Student: Which surface of the target does the binder cover? The target is an MmcB family DNA repair protein from Phascolarctobacterium faecium, possibly just one domain of it, and the binder is an 89-residue minibinder.

Target sequence: MTEVEIQKRIAYQFGLINGNIVLPNVFLPAGRCGQYEADLLYITPKRYCTEIEIKISMADFKADLKKKIYHTSDIVRNFYYAFPHELYQENSTEINQILSDSDAGIMAVKDFQGRCVRILRDPKPRRHIEPIKEQKLYDLLRIGCMKWYTANRM

Starting binder: GDDDMTAEELKEELKKAIKEIGEELGADPEDVEEVIDDANIMVDDAARNKDDEDEEEFEKRMKRISKIFLKFEIPAFKADLLEAKAKRQ

In silico complex, binder last:
Amino acid sequence: MTEVEIQKRIAYQFGLINGNIVLPNVFLPAGRCGQYEADLLYITPKRYCTEIEIKISMADFKADLKKKIYHTSDIVRNFYYAFPHELYQENSTEINQILSDSDAGIMAVKDFQGRCVRILRDPKPRRHIEPIKEQKLYDLLRIGCMKWYTANRM
Amino acid sequence: GDDDMTAEELKEELKKAIKEIGEELGADPEDVEEVIDDANIMVDDAARNKDDEDEEEFEKRMKRISKIFLKFEIPAFKADLLEAKAKRQ
């Protein structure tokens, strides 16, 4: 499965079925002047943000763990790693060992015969994170709405 | 349909529908069980309580979820079974 295919499966289940706003490929603030690109951000009706990072290989996953500023945004209450189902099945012992002390949740996404995203582990929420303000929500929605323009242009 | 279904009642209705469709299509029993398993997981995920959600908000969401599954996802599960059958041929 490609990253885009995984993004669409997650957006279907958490956006269309579950009623959240789902945005692909959005930059999130990290620290005072930093930022990083989130693969997916979903926003609940109460404006809580969840970030989902998609890993399609073990090498990619292990490289991500070494990036100290990634996935540290002060607007993200919940964080998940998402894996293709087969990648998780083949590597579940190692993934769970690596993430044993992490607050990250775990999702697995099927490639065949289903649109199911499985939540294998709930994240531990970052309890100090407040809902984003309405102006920030508007800014994120504007960015998300303009992605149809960027995609169609290309 | 009944808008006040519990998640367990919804899963049972979907299981019945998927089995009936599988019999009509002559689908392989393993494929039928896989689609049922996926439906169960999707319902359970959709029915999870959210933080800060009160009882009224949850009831509204469950009505929406039940309608989506019973009206729109059953045809999608049928399409899944048709695809699985074609792949075996």
């Amino acid at each position: 499965m490609t990253e885009v295919e995984i993004q669409k499966r997650i957006a279907y289940q958490f956006g269309l079925i579950n009623g959240n706003i789902v945005l692909p490929n959005v930059f999130l603030p990290a620290g005072r002047c930093g930022q990083y690109e989130a693969d997916l951000l979903y926003i609940t009706p109460k404006r809580y943000c969840t970030e989902i990072e998609i890993k399609i290989s073990m090498a990619d996953f292990k490289a991500d763990l070494k990036k100290k500023i990634y996935h540290t945004s002060d607007i993200v209450r919940n964080f998940y790693y998402a894996f293709p189902h087969e990648l998780y099945q083949e590597n579940s012992t190692e993934i769970n060992q690596i993430l044993s002390d992490s607050d990250a949740g775990i999702m697995a996404v099927k490639d065949f015969q289903g649109r199911c995203v499985r939540i294998l582990r709930d994240p531990k929420p970052r309890r100090h994170i407040e809902p984003i303000k309405e102006q920030k929500l508007y800014d994120l929605l504007r960015i998300g709405c303009m992605k149809w323009y960027t995609a169609n242009r290309m | 349909g009944d808008d006040d279904m519990t998640a367990e009642e919804l899963k049972e209705e979907l299981k019945k529908a998927i089995k009936e469709i599988g019999e009509e299509l002559g689908a392989d029993p393993e494929d039928v069980e896989e689609v049922i398993d996926d439906a169960n997981i999707m319902v359970d995920d959709a029915a999870r309580n959210k933080d800060d959600e009160d009882e009224e908000e949850f009831e509204k969401r469950m009505k929406r979820i039940s309608k989506i599954f019973l009206k729109f996802e059953i045809p999608a599960f049928k399409a899944d079974l048709l695809e699985a059958k074609a792949k075996r041929q």

Tutor: It covers the target helix bearing Y12, Q13, I17 and N18, the nearby stretch from K110 to D122, and a loop at K46. The binder meets these with its second and third helices and the loop between them. Every structure and binding effect we discuss is computed rather than measured. Each step is compared with the baseline, the best design up to that point.

Student: Does the D37E variant lose affinity for the target?

Tutor: No, predicted affinity is preserved. On the binder's second helix, D37 forms a salt bridge with target R118, and the longer glutamate does too. Binder E34 and D80 also pick up contacts with target F112 and Q113, to no evident benefit. The baseline stays.

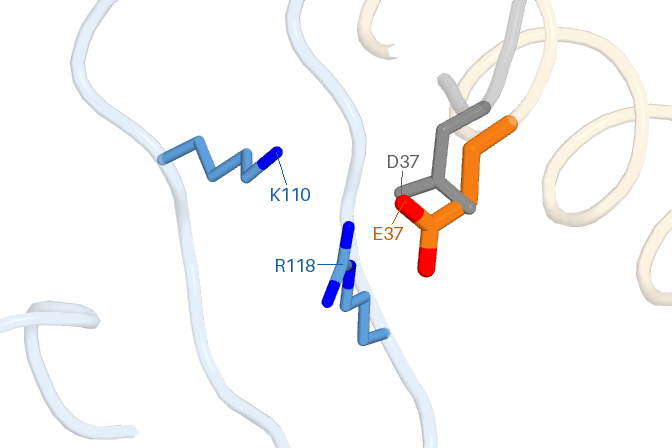
Close-up of D37E near target K110 and R118, with the old side chain gray, the new one orange and target residues blue. In every panel, a dashed line is a polar contact in that particular model; only those that persist from model to model count as bonds in the text.

Student: Would I41K likely compromise the binder's hold on the target?

Tutor: Unlikely; the predicted hold stays about the same. One turn along the helix, I41 rests against target C116 and R118. Lysine keeps only the R118 contact, perhaps through its hydrocarbon stem, while binder E83 reaches target F112. We keep isoleucine.

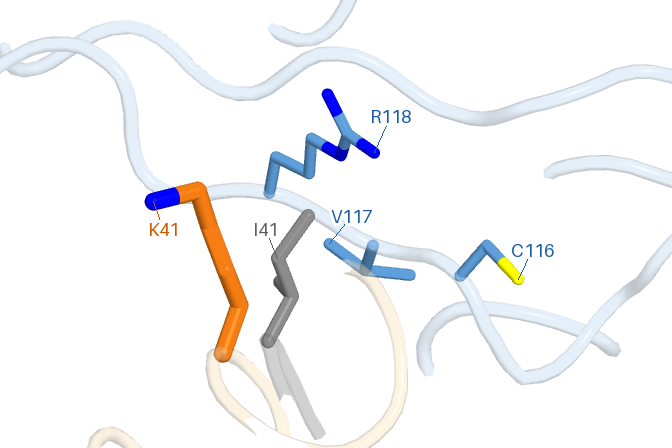
Position 41 in I41K, beside target C116, V117 and R118.

Student: I'm tempted to drop I68T. Would that mean missing a better binder?

Tutor: No, it is predicted to bind about the same. I68, on the third helix, only grazes target L16 and I17, and the smaller, more polar threonine grazes just I17. There seems little to lose here, and the baseline stands.

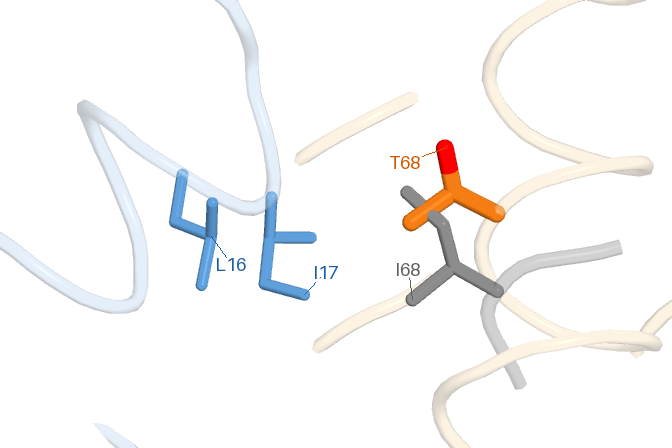
The I68T mutation with target L16 and I17.

Student: Does E73H cost affinity?

Tutor: No, computed affinity holds, and the baseline is unchanged. E73, also on the third helix, lies against target Y12, hydrogen-bonds to it and forms a salt bridge with target R115. Histidine keeps both Y12 interactions without the bridge, suggesting that this charge pair is dispensable.

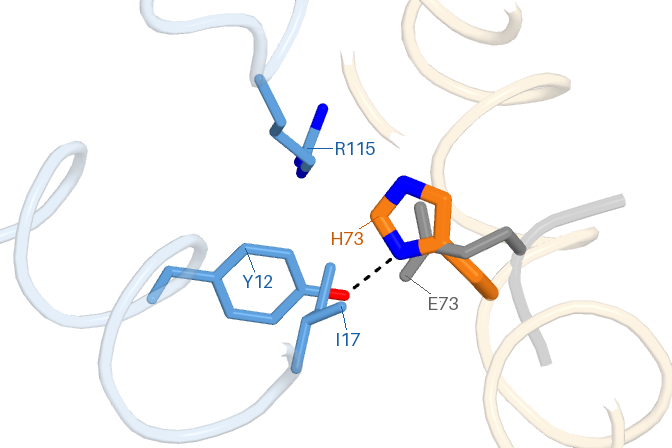
E73H shown with target Y12, I17 and R115.

Student: Is D31S likely to loosen the hold?

Tutor: Probably not; the prediction hardly moves. D31, on the second helix, just brushes target Q113, and serine makes no lasting contact. The position looks peripheral, and we leave it as it is.

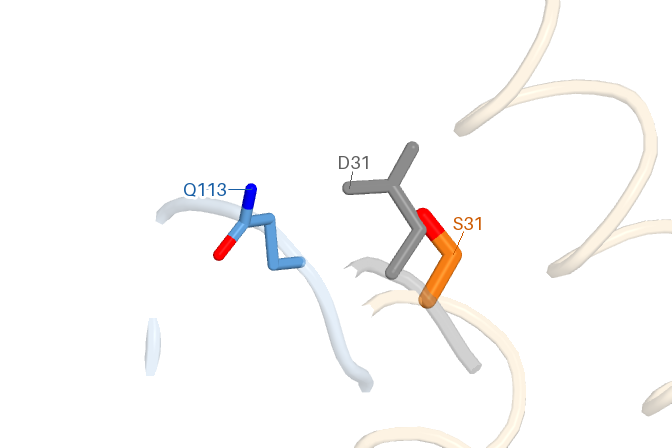
D31S and target Q113.

Student: If I skip D45N, do I miss a better binder?

Tutor: Yes, keep it; it is predicted to bind far better and becomes the baseline. On the second helix, D45 hydrogen-bonds to target Q13 and N18. N45 keeps the Q13 bond, nestles against that residue, bonds to N18 through its own backbone and adds a hydrogen bond to the backbone of target V117. Binder M42 gains contacts with target Q13 and R115, and binder R48 with target I119, although binder D38 loses its salt bridge to target K110.

The two side chains are nearly the same size, but an amide can donate hydrogen bonds and is less costly to bury than a charged carboxylate. That plausibly lets the helix seat more closely.

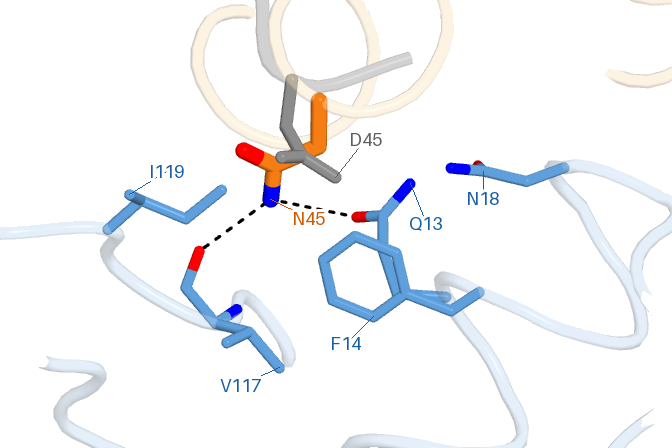
D45N among target Q13, F14, N18, V117 and I119.

Student: Does the R64K variant lose affinity?

Tutor: No, modelled affinity is about the same. R64 reaches from the third helix to hydrogen-bond with the backbone of target I17, whereas lysine finds no steady partner. A new bond from binder D38 to the backbone of target G114 may compensate. Arginine stays.

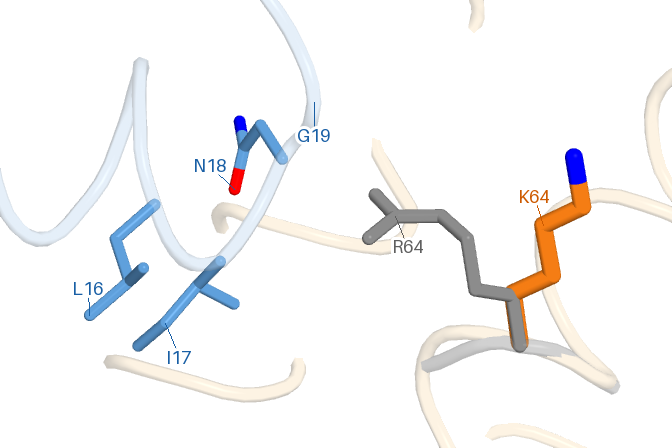
R64K alongside target L16, I17, N18 and G19.

Student: Would E34Q compromise the hold?

Tutor: Unlikely; it is expected to stay much as it is. E34, on the second helix, forms a salt bridge with target K110, while neutral glutamine only skims K110 and R118. Exposed salt bridges often add little because water competes for both charges, which may apply here. We keep the baseline.

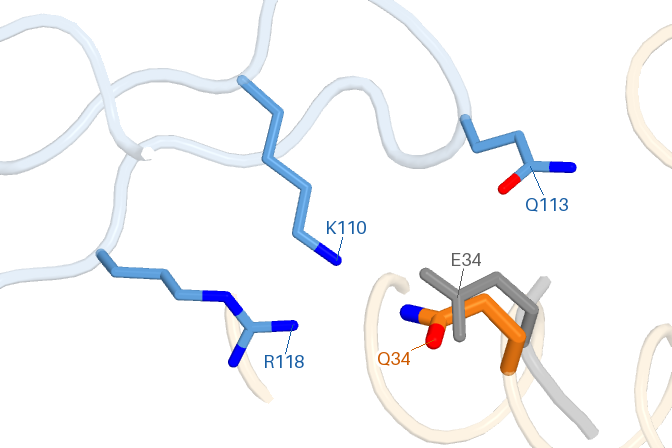
E34Q with target K110, Q113 and R118.

Student: I'm tempted to pass over the pair K50W and E57W. Would I miss a better binder?

Tutor: Yes, the pair is predicted to bind better, and both enter the baseline. In the binder's loop, K50 hydrogen-bonds to target N20; W50 instead lies against target F14 and I119. On the third helix, E57 gives up a salt bridge with target K46, and W57 covers target G19 and P45 while bonding to the backbone of N18.

The surroundings shift as well. Binder D38 regains its bridge to target K110, M42 meets target Y12, and the backbone of D52 bonds to target T44. Meanwhile binder N45 loses its bond to target Q13, and R48 and D51 lose contact with target I119 and Y48, respectively. Burying nonpolar surface under broad rings is a reasonable explanation for the gain, but neither tryptophan can be credited alone.

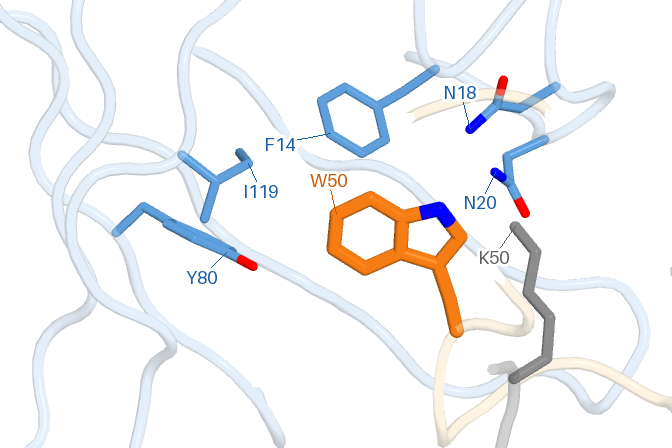
K50W with target F14, N18, N20, Y80 and I119.

Student: Does E53L give up affinity?

Tutor: Yes, predicted affinity falls sharply, so it is discarded. E53, in the loop, sits against target T44, whereas leucine contacts target P45. Binder D52 loses its hydrogen bonds to target T44 and N78, and binder D54 comes away from target K46. A new contact between binder I68 and target I17 does not make up for this. I infer that leucine displaces the loop and its polar contacts.

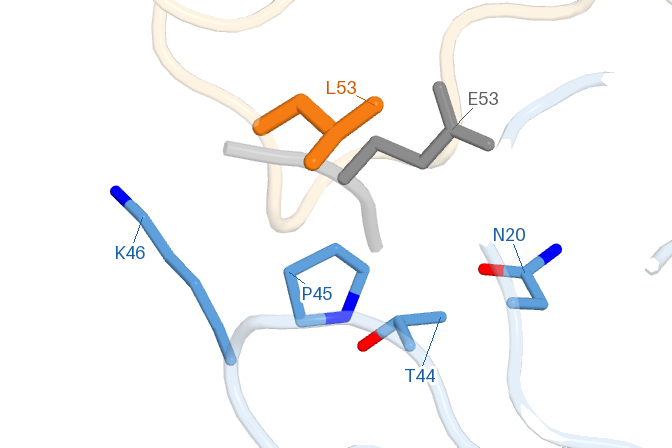
E53L near target N20, T44, P45 and K46.

Student: Would E73K together with F77L weaken the hold?

Tutor: Yes, the predicted hold weakens, and neither is kept. K73 still touches target Y12 but loses the hydrogen bond to it and the bridge to target R115. One helical turn away, binder F77 rests on R115, while the smaller leucine has no steady contact. A positive charge near R115 could hurt, as could removing the ring; this step cannot separate the two.

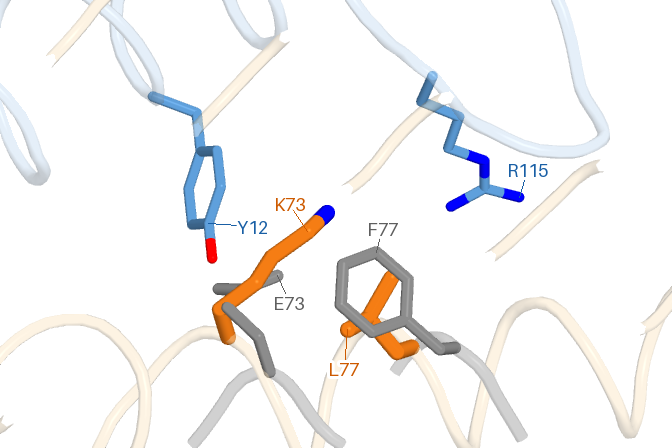
E73K and F77L with target Y12 and R115.

Student: Would dropping D51G mean missing a better binder?

Tutor: No, computed binding is about level, so aspartate remains. This loop residue only brushes target R127, and glycine makes no stable contact. Binder W57 also loses its bond to the backbone of target N18, apparently at little cost.

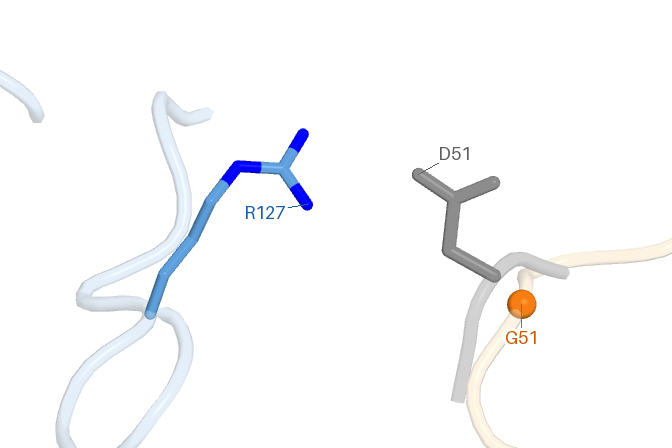
D51G and target R127.

Student: Does the E73A variant lose affinity?

Tutor: No, predicted affinity is preserved. Alanine hardly reaches target Y12 and loses both the hydrogen bond to it and the bridge to target R115. Binder N45 trades its bond to target N18 for one to Q13, and binder I68 and A84 meet target I17 and F112. Glutamate stays in the baseline, but its contacts appear optional.

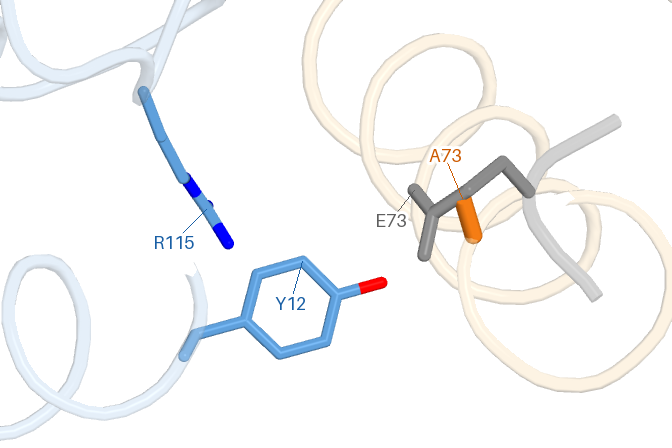
E73A beside target Y12 and R115.

Student: Is R64W likely to compromise the hold?

Tutor: Unlikely; the modelled hold is about the same. Like arginine, tryptophan hydrogen-bonds to the backbone of target I17. It also touches target G19, and binder I68 meets I17. Since lysine is tolerated too, this position seems permissive, and we keep R64.

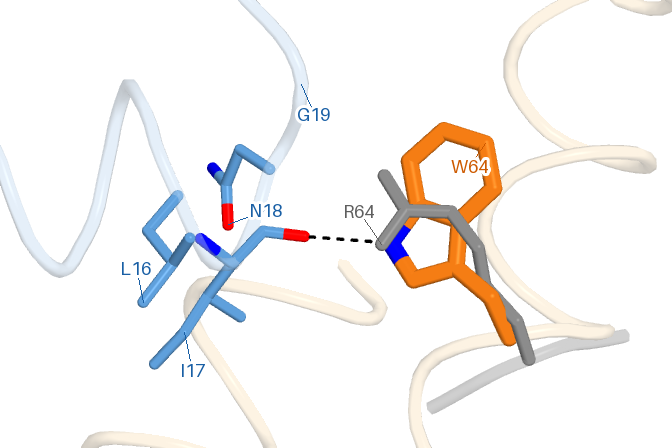
R64W against target L16, I17, N18 and G19.

Student: I'm tempted to leave out R48A. Would I miss a better binder?

Tutor: No, drop it; it is predicted to bind far worse. R48, in the loop, forms a salt bridge with target D122, which alanine cannot do. The variant has no reliable modelled placement on the target, so its contacts cannot be described. Arginine may anchor the loop, though its length and bulk could matter along with its charge.

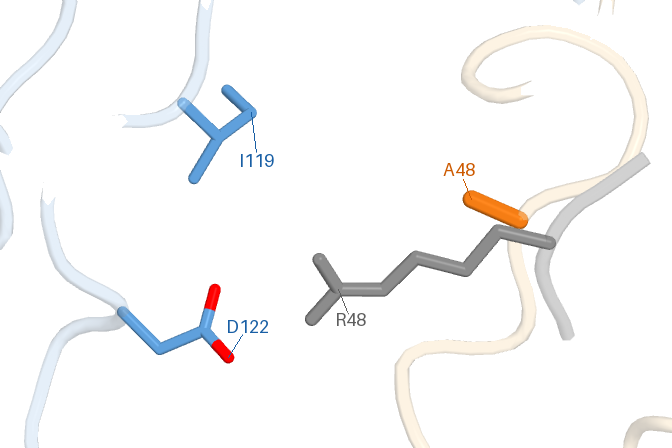
R48A laid onto the earlier design's pose, with target I119 and D122.

Student: Does E73Y lose affinity?

Tutor: Yes, the predicted loss is large, and it is set aside. Tyrosine keeps the contact and hydrogen bond with target Y12 and adds target I17, but lacks the R115 bridge. Binder R48 regains target I119, yet binder M42 leaves target Y12 and C116, and binder D52 loses its backbone bond to target T44. Histidine and alanine manage without the bridge, so the likelier cause is a bulky ring nudging the binder out of position.

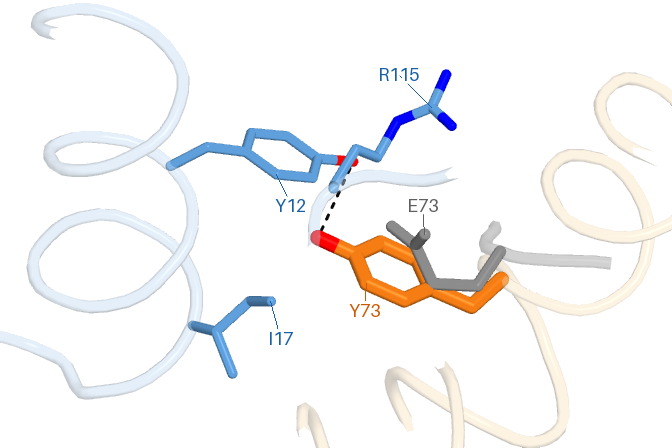
E73Y with target Y12, I17 and R115.

Student: Would D52G compromise the hold?

Tutor: Unlikely; the hold is predicted to tighten, making this the new baseline. D52, in the loop, touches target T44 and Y48, bridges to R77, hydrogen-bonds to N78 and bonds through its backbone to T44. Glycine keeps only that backbone bond. Binder D51 takes over the bond to target N78, while binder W57 loses its bond to target N18. The contacts alone don't explain the gain; perhaps glycine's flexibility relieves strain in the loop.

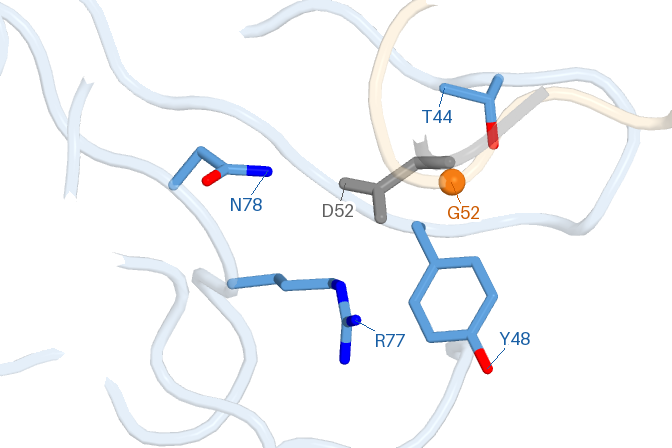
D52G with target T44, Y48, R77 and N78.

Student: Which design is best overall?

Tutor: The one carrying D45N, K50W, E57W and D52G. It is predicted to bind far better than the start, with a confidently modelled interface.

Final binder: GDDDMTAEELKEELKKAIKEIGEELGADPEDVEEVIDDANIMVDNAARNWDGEDEEWFEKRMKRISKIFLKFEIPAFKADLLEAKAKRQ

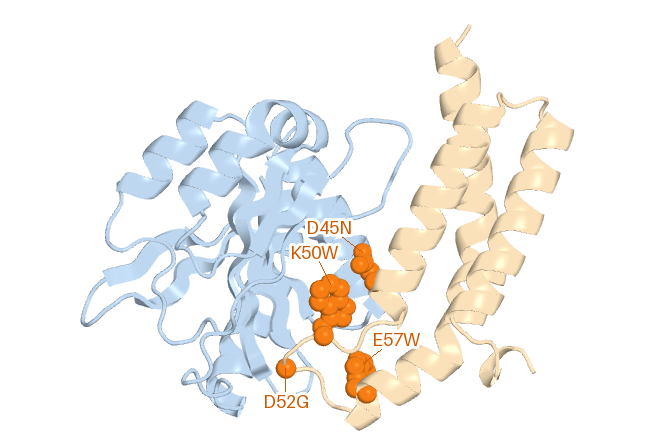
The whole final complex, with the target pale blue, the binder pale orange and side chains that differ from the start as orange spheres.

Student: So what does this target want from a binder?

Tutor: The predictions favor a neutral amide at binder position 45, among target Q13, N18 and V117, and arginine at 48, facing target D122. They favor tryptophans at 50 and 57, taken as a pair, covering target F14 and I119 on one side and G19 and P45 on the other. In the loop, they favor glycine at 52, its backbone bonded to target T44, and glutamate over leucine at 53. Binder D51 then pairs with target R77 and N78, and binder M42 lies against target Y12, R115 and C116, though those roles rest on contacts alone.

Binder positions 31, 34, 37, 41, 64 and 68 tolerate the substitutions tried, and 73 accepts glutamate, histidine or alanine. The predictions argue against alanine at 48, leucine at 53, tyrosine at 73, and lysine at 73 combined with leucine at 77. An added contact is worth little if it unsettles the loop or the packing around binder M42.